The target was an FCP1 homology domain-containing protein from Candidatus Levybacteria.

Target sequence: MKQKVVLFDIDYTLFNTDVFKETQLKKHSVYDEVYDVLKKLSKIARLAIFSEGETNFQKTKLHRTDIMKYFNEHDIHISKSKIDKLTPVIRKYSYGKLFLVDDKLSILFDAKRMLPKVFTIWMKRGMYAENQKEIKGFKPDFEVKSLKEIVSIIHNS

Starting binder sequence: QEDEGLTFEELYEKAKAAVEAGDEETFQKYAKKVLRHDDFDRYGGEFYLLVAKAKAIFSSESGRRRRRRRRRR

The two are predicted to dock like this:
């Protein structure tokens, strides 16, 4: 039986980065739907993190918002370079149905080329998604404006 | 206008210099620009430390004002 794995970005996907910046890095919060979505998805999938940034800085976002409990330590992948870590991260989960959720199309594009069976979900939220240029010849498998939309995607795929 | 096109590092250094000078107005100006920069997500941990330092410095000045008010009562 194939395990479903959902690999989440942190910023602009789970973590409300705009509120964080507007409060000059004071308020750590997740988007409104995140707690409910993580609770629902944890019953049907392995939940993992793939995020760019400094390890402690990014982990603090998970801890202070109380969502760290949905992720095993071995499933938290934080690196200063997503490109350098993309291959080993997606290969770790290639045994299952892997869903990659990210606000940057370039990561989704590269992942699809490395593992054609990956389900790419473009999180159309935040500055990177809003300023994103199309990548010629690439369309993500799904496009969402809220994580509420991914519960049915994961369930039915 | 003169700040358009500055790198994350250049904006960070201007904010850092403002903290060292005790210039809260200039710090706030550059902090907003750092937070909006495309590279903040990659390098923001360093700036987070600077913000914490700035809060301590500028809160210390507020503390001195509060002590002066108490003595006048």
């Amino acid at each position: 039986m194939k395990q479903k794995v959902v690999l989440f970005d942190i910023d602009y996907t789970l973590f409300n980065t705009d509120v964080f910046k507007e409060t000059q890095l004071k308020k750590h919060s997740v988007y409104d739907e995140v707690y409910d979505v993580l609770k629902k998805l944890s019953k049907i999938a392995r939940l993992a993190i793939f995020s760019e940034g400094e390890t402690n800085f990014q982990k603090t976002k998970l801890h202070r918002t109380d969502i760290m409990k949905y992720f095993n330590e071995h499933d938290i992948h934080i690196s200063k370079s997503k490109i350098d870590k993309l291959t080993p991260v997606i290969r770790k989960y290639s045994y299952g149905k892997l869903f990659l959720v990210d606000d940057k199309l370039s990561i989704l594009f590269d992942a699809k080329r490395m593992l054609p069976k990956v389900f790419t979900i473009w999180m159309k939220r935040g500055m990177y998604a809003e300023n994103q240029k199309e990548i010629k010849g690439f369309k993500p498998d799904f496009e969402v404006k809220s994580l509420k939309e991914i519960v049915s995607i994961i369930h039915n795929s | 206008q003169e700040d358009e096109g500055l790198t994350f590092e250049e904006l960070y250094e201007k904010a850092k210099a403002a903290v060292e000078a005790g210039d809260e107005e200039t710090f706030q100006k550059y902090a907003k620009k750092v937070l909006r920069h495309d590279d903040f997500d990659r390098y923001g941990g360093e700036f987070y430390l600077l913000v914490a330092k700035a809060k301590a410095i500028f809160s210390s000045e507020s503390g001195r004002r509060r002590r002066r008010r108490r003595r006048r009562r």

All structures and binding outcomes described here were computed rather than measured.

In design 1, the binder replacements Phe27→Tyr, Phe40→His and Arg42→Asn made the predicted interface much weaker than the starting one. Phe27 had only grazed target Gln24, but loop residue Phe40 had rested against target Lys21 and Leu25, and Arg42 had formed a salt bridge with target Glu52. Losing a hydrophobic ring and a charge pair may both have mattered, although the variant could not be placed reliably on the target.

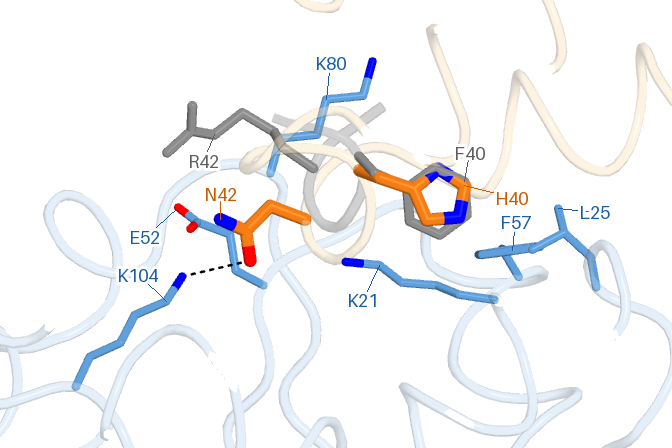
Arg42→Asn and Phe40→His with target residues including Lys21, Leu25 and Glu52; old side chains are gray, new ones orange and target residues blue. Throughout, dashed lines are the polar contacts of just the one model drawn; some don't hold up in repeat predictions, and the text doesn't count them.

Design 2, with Gln1→Asp and Ala31→Leu, was predicted to outperform the starting binder. Position 1 made no lasting contact in either form. In helix 2, Ala31 had scarcely reached target Gln24, whereas the longer leucine packed against it. This plausibly explained the gain, which came although binder Asp41 lost its salt bridge to target Lys21. This became the working design.

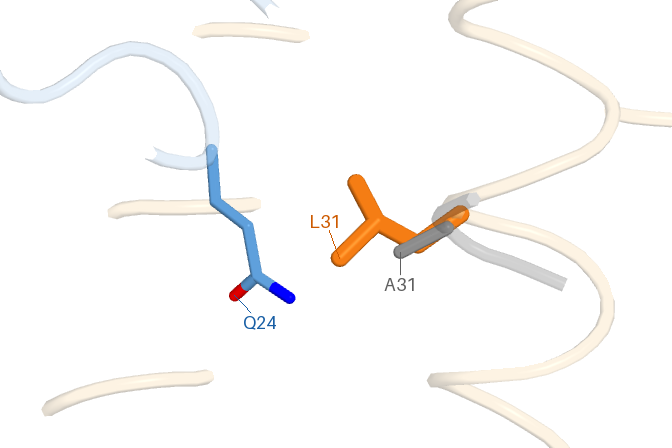
Ala31→Leu with target Gln24.

After Tyr43→Leu and Lys55→Gln, design 3 showed a gain in predicted affinity. Tyr43 had made no persistent contact, but leucine at this loop position settled against the hydrophobic target residues Leu25 and Phe57. In helix 3, Gln55 removed a positive charge beside target Lys26 and hydrogen-bonded to the backbone of target Gln24. Either could have helped. Binder Asp41 also paired with target Lys104, while Arg42 lost its bridge to target Glu52. Both replacements were kept.

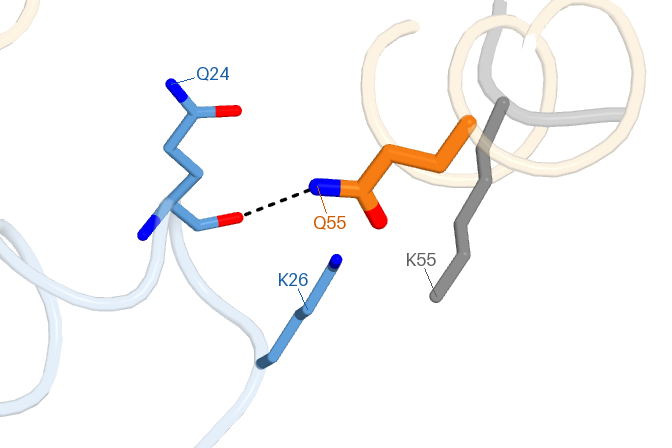
Lys55→Gln with target Gln24 and Lys26.

The Phe47→Ile and Val51→Ala variant, design 4, showed much poorer modelled binding than the working design. Both helix 3 residues had packed against target Leu25, and their smaller successors hardly reached it. Binder Leu43 lost that contact too, suggesting that the hydrophobic cover over this target leucine had thinned.

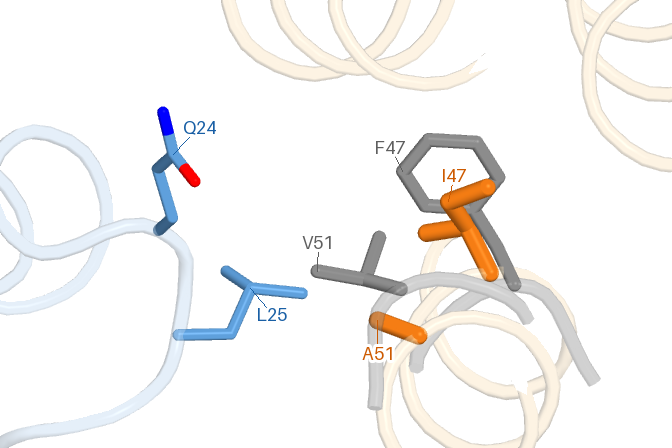
Val51→Ala and Phe47→Ile with target Gln24 and Leu25.

With Asp38→Met and Leu43→Met in place, design 5 was expected to bind far less well. Met38 preserved the loop's backbone hydrogen bond to target Tyr128, but the flexible Met43 did not maintain leucine's packing on target Leu25 and Phe57. Binder Asp41 also switched from target Lys104 to Lys21. The lost packing was a plausible cause, though it was not tested alone.

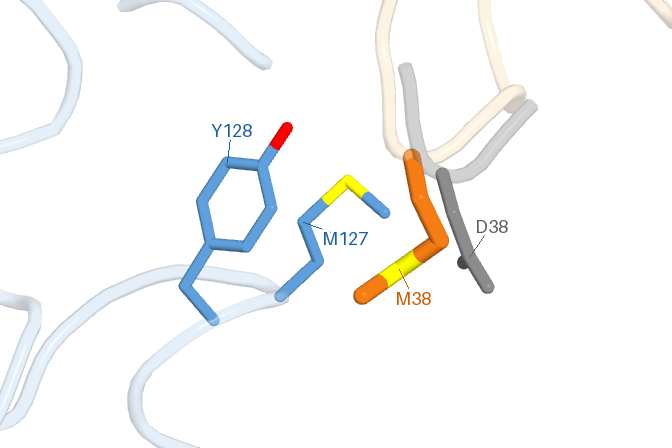
Asp38→Met with target Met127 and Tyr128.

Under Asp38→His, Asp39→Val and Tyr48→Asp, the predicted interface of design 6 became much weaker, and no dependable binding mode emerged. Asp38 and Asp39 had lain by target Tyr128. Tyr48, in helix 3, had packed on target Leu25 and Phe57 and hydrogen-bonded to target Arg64. A short, charged aspartate probably suited that hydrophobic patch poorly, but the loop replacements may have contributed.

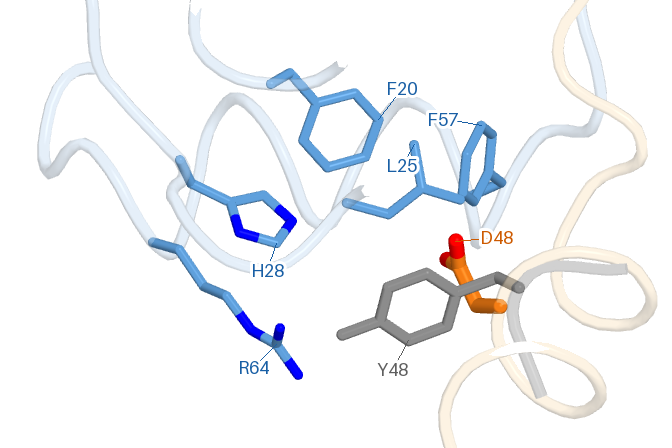
Tyr48→Asp, superimposed on the earlier design's pose, with target Phe20, Leu25, His28, Phe57 and Arg64.

Against the working design, Arg36→Lys in design 7 was predicted to roughly tie. Both positively charged side chains only brushed target Met127 from helix 2, so little changed. Arg36 was retained.

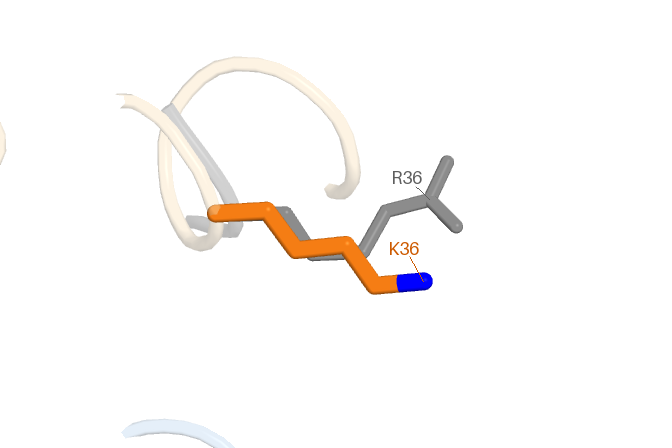
Arg36→Lys, with no target residue near enough to be drawn.

After Asp38→Pro alone, design 8 gained predicted affinity. The backbone hydrogen bond to target Tyr128 persisted, and binder Tyr48 additionally packed on target Phe20 and His28. Since proline added no contact of its own, it may have helped by restricting the loop's backbone or by removing a charge. This became the working design.

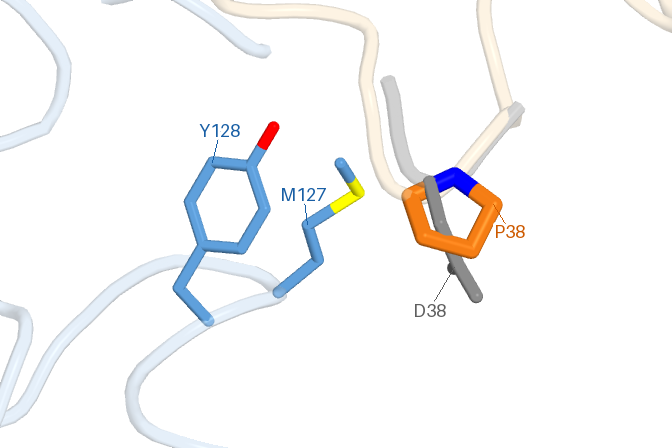
Asp38→Pro with target Met127 and Tyr128.

The Arg36→Lys, Phe47→Ile and Gln55→Pro variant, design 9, showed poorer computed binding. Lys36 had been neutral on its own, and position 47 only skimmed target Leu25 both before and after. Pro55, however, gave up glutamine's hydrogen bond to the backbone of target Gln24 and its packing on target Lys26. Proline also tends to disrupt helices, making it a likely contributor.

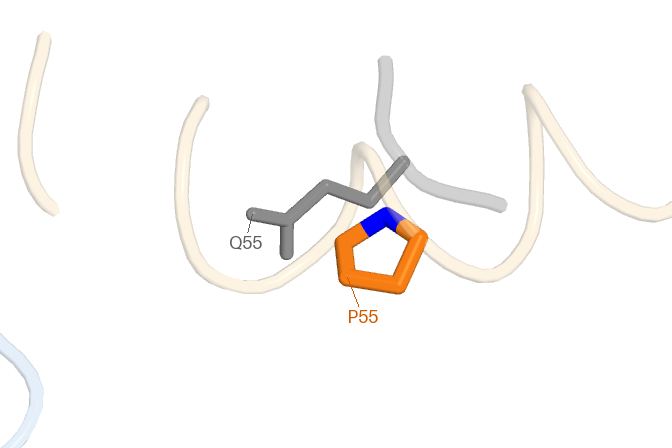
Gln55→Pro, with the old binder superimposed on the new pose and no target residue near enough to be drawn.

With Leu35→Lys and Phe40→Tyr, design 10 was expected to bind much worse. Leu35, in helix 2, had packed on target Lys21 and Leu25, and Phe40 on target Thr17 and Lys21. A lysine at position 35 could have both repelled target Lys21 and spoiled the hydrophobic contact. The variant's placement was too uncertain to confirm this or to judge the tyrosine.

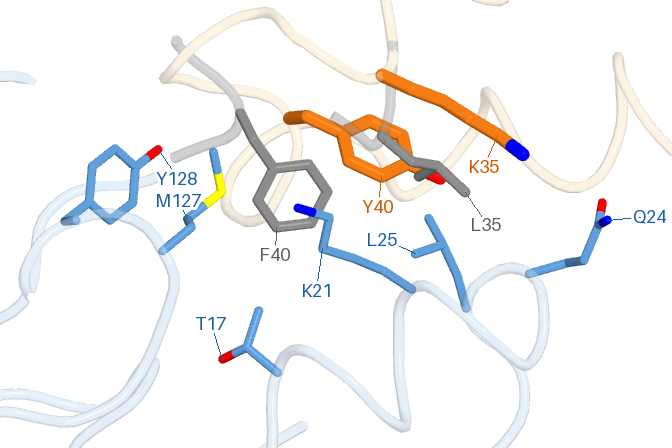
Phe40→Tyr and Leu35→Lys with target residues including Thr17, Lys21, Leu25 and Tyr128.

Under Leu31→Ala and Asp41→Phe, the modelled interface of design 11 weakened greatly. Ala31 no longer touched target Gln24. Phe41 packed against target Asp11, Thr17 and Tyr128 but forfeited the salt bridge to target Lys104, and binder Phe40 shifted from target Thr17 to Phe57. The added aromatic packing apparently did not make up for these losses.

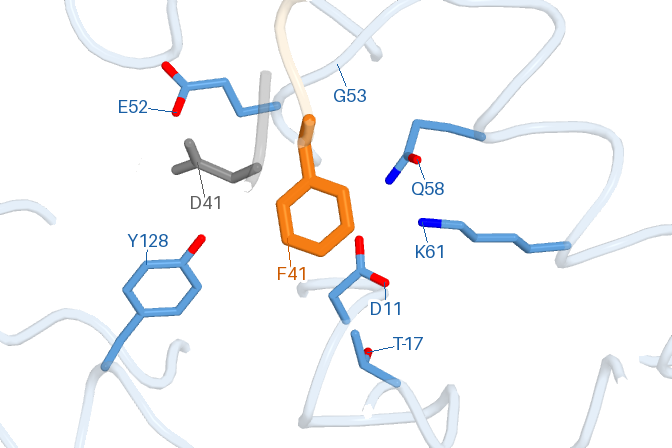
Asp41→Phe with target residues including Asp11, Thr17, Glu52 and Tyr128.

Design 12, carrying Leu31→Tyr, Phe40→Lys and Asp41→Glu, was predicted to lose to the working design by a wide margin. No trustworthy complex was obtained. Lys40 replaced the ring that had lain against target Thr17 and Lys21 with a potentially repulsive charge, and Tyr31 added bulk where leucine had met target Gln24. Glu41 conserved the charge that had paired with target Lys104, but the individual effects could not be separated.

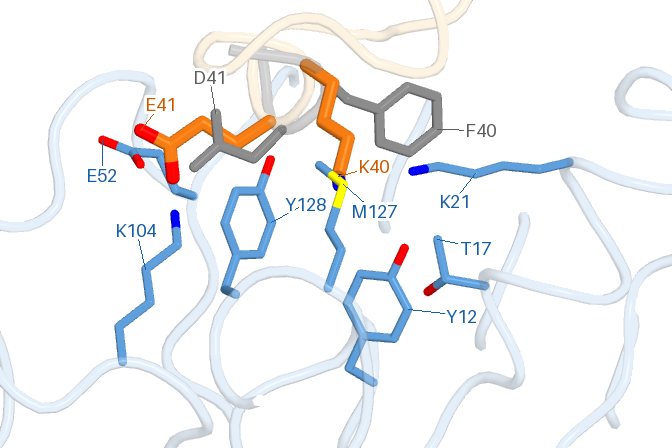
Asp41→Glu and Phe40→Lys, superimposed on the earlier design's pose, with target residues including Thr17, Lys21, Lys104 and Tyr128.

After Phe40→Glu and Gly45→Ile, design 13 showed a loss in predicted affinity. Glu40 formed a salt bridge with target Lys21 and a hydrogen bond with target Tyr128, and Ile45 kept the backbone hydrogen bond from helix 3 to target Glu54. However, position 40 left target Thr17, and binder Leu35 and Leu43 both came away from target Leu25. The new polar contacts seemed not to compensate for the lost packing.

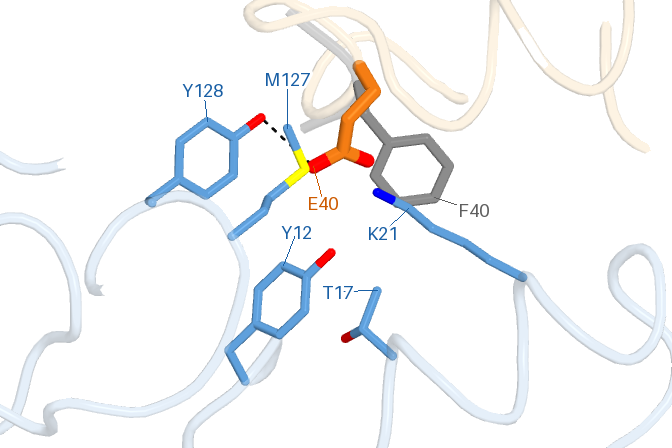
Phe40→Glu with target residues including Thr17, Lys21, Met127 and Tyr128.

The Phe47→Met variant, design 14, showed much poorer predicted binding. Methionine packed on target Leu25 more closely than the ring had, yet binder Leu35 lost that contact, and the backbone hydrogen bonds from binder Phe40 to target Tyr128 and from binder Gly45 to target Glu54 disappeared. Phe47 may therefore have supported the arrangement of the binder's helices and loop, beyond its own contact with the target.

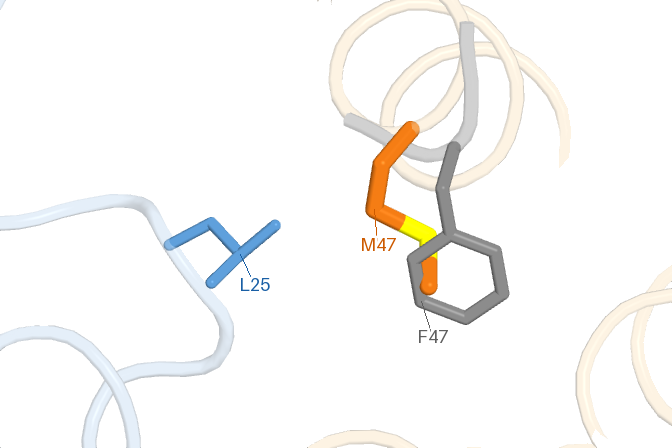
Phe47→Met with target Leu25.

With Arg67→Asn in place, design 15 was expected to bind about as well as the working design. Neither side chain engaged the target from this arginine-rich end of helix 3, and the replacement was not adopted.

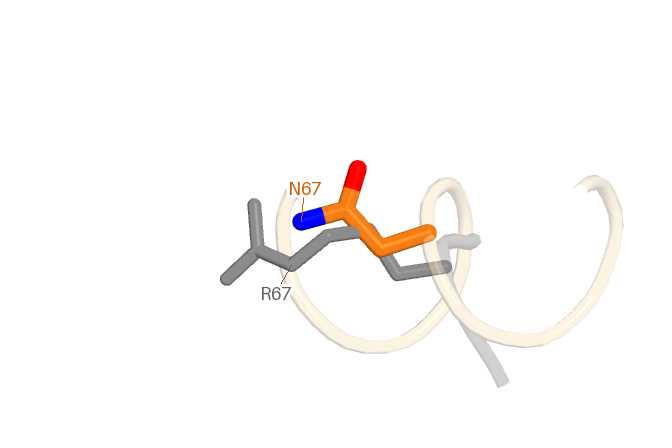
Arg67→Asn, with the old binder superimposed on the new pose and no target residue near enough to be drawn.

Under Asp41→Glu, Gly45→Gln and Tyr48→Met, the predicted interface of design 16 became stronger. Glu41 kept the salt bridge to target Lys104 and the packing on target Tyr128, though it lost a backbone hydrogen bond to the latter and lay near the acidic target Asp11 as well as Glu52. Gln45 retained the backbone bond to target Glu54 and may have steadied the helix better than glycine. Met48 still covered target Leu25 and Phe57 but relinquished target Phe20, His28 and Arg64. Binder Val51 moved from target Leu25 to Gln24, with which Gln55 formed a new hydrogen bond. The contacts did not clearly explain the gain, and all three replacements were carried forward together.

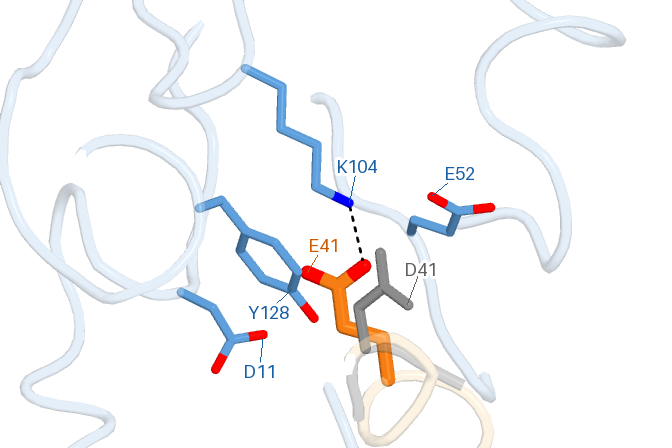
Asp41→Glu with target Asp11, Glu52, Lys104 and Tyr128.

Against this working design, Phe27→Tyr and Glu41→Asp in design 17 were predicted to lose heavily. Position 27 made no sustained target contact with either ring. The shorter Asp41 still paired with target Lys104 but no longer packed on target Tyr128, and binder Leu35 slipped off target Leu25. Glutamate's reach may have mattered here, although an effect of Tyr27 within the binder could not be excluded.

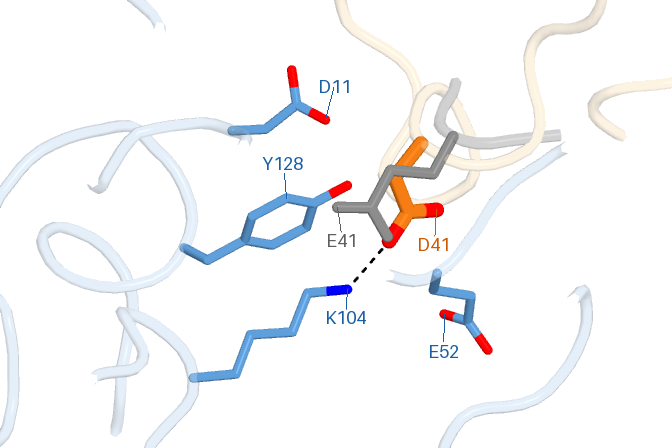
Glu41→Asp with target Asp11, Glu52, Lys104 and Tyr128.

After Glu41→Asp and Phe47→Met, design 18 showed a large loss in predicted affinity. Asp41 again kept its salt bridge but lost its packing on target Tyr128. Met47 scarcely touched target Leu25, against which Phe47 had packed, and binder Val51 and Gln55 lost their packing and side-chain hydrogen bond, respectively, with target Gln24. Because Met47 had already been unfavorable alone, the loss could not be assigned to aspartate.

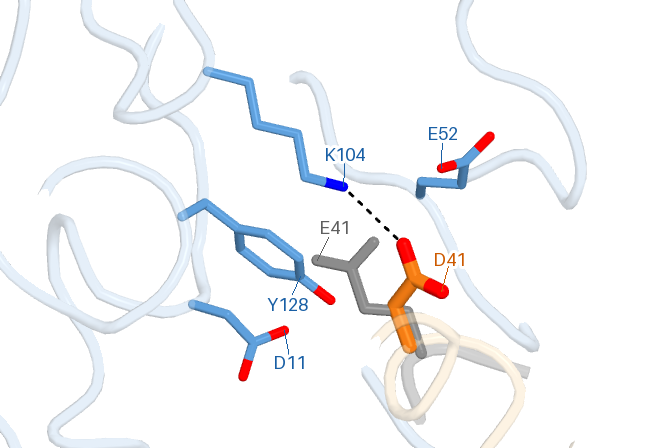
Glu41→Asp with target Asp11, Glu52, Lys104 and Tyr128.

Design 16 was the best overall, with a confidently modelled interface and far better predicted binding than the start. It combined Gln1→Asp, Ala31→Leu, Asp38→Pro, Asp41→Glu, Tyr43→Leu, Gly45→Gln, Tyr48→Met and Lys55→Gln.

Final binder sequence: DEDEGLTFEELYEKAKAAVEAGDEETFQKYLKKVLRHPDFERLGQEFMLLVAKAQAIFSSESGRRRRRRRRRR

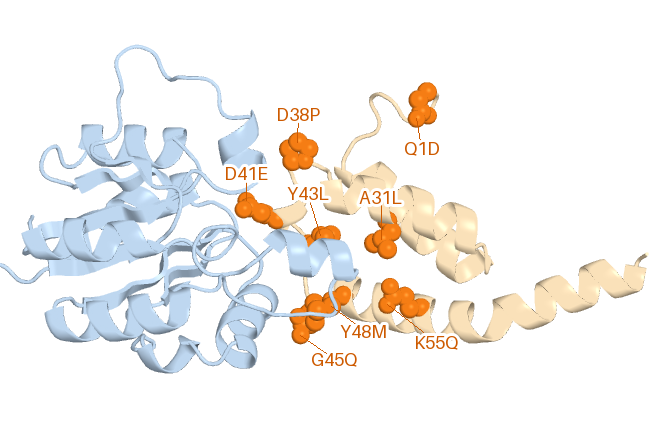
The final complex, with the target pale blue, the binder pale orange and side chains that differ from the start as orange spheres.

The predictions favored hydrophobic cover over target Leu25 and Phe57, supplied by binder Leu35, Leu43, Phe47 and Met48. Around target Gln24, they favored packing from binder Leu31 and Val51 and hydrogen bonds from the neutral Gln28 and Gln55. In the binder loop, they favored proline at 38, phenylalanine at 40 against target Thr17 and Lys21, and an acid at 41, finally glutamate, reaching target Lys104 and Tyr128. Binder positions 38 and 45 bonded to target Tyr128 and Glu54 through the backbone, while the replacements at 36 and 67 made little difference.

The clearest replacement to avoid was Phe47→Met, which lowered predicted binding on its own. The predictions also disfavored designs that changed Phe40, put a charge at binder position 35 or 48, shrank Leu31 or Val51, or placed proline at 55, although each of these was tested only alongside other replacements.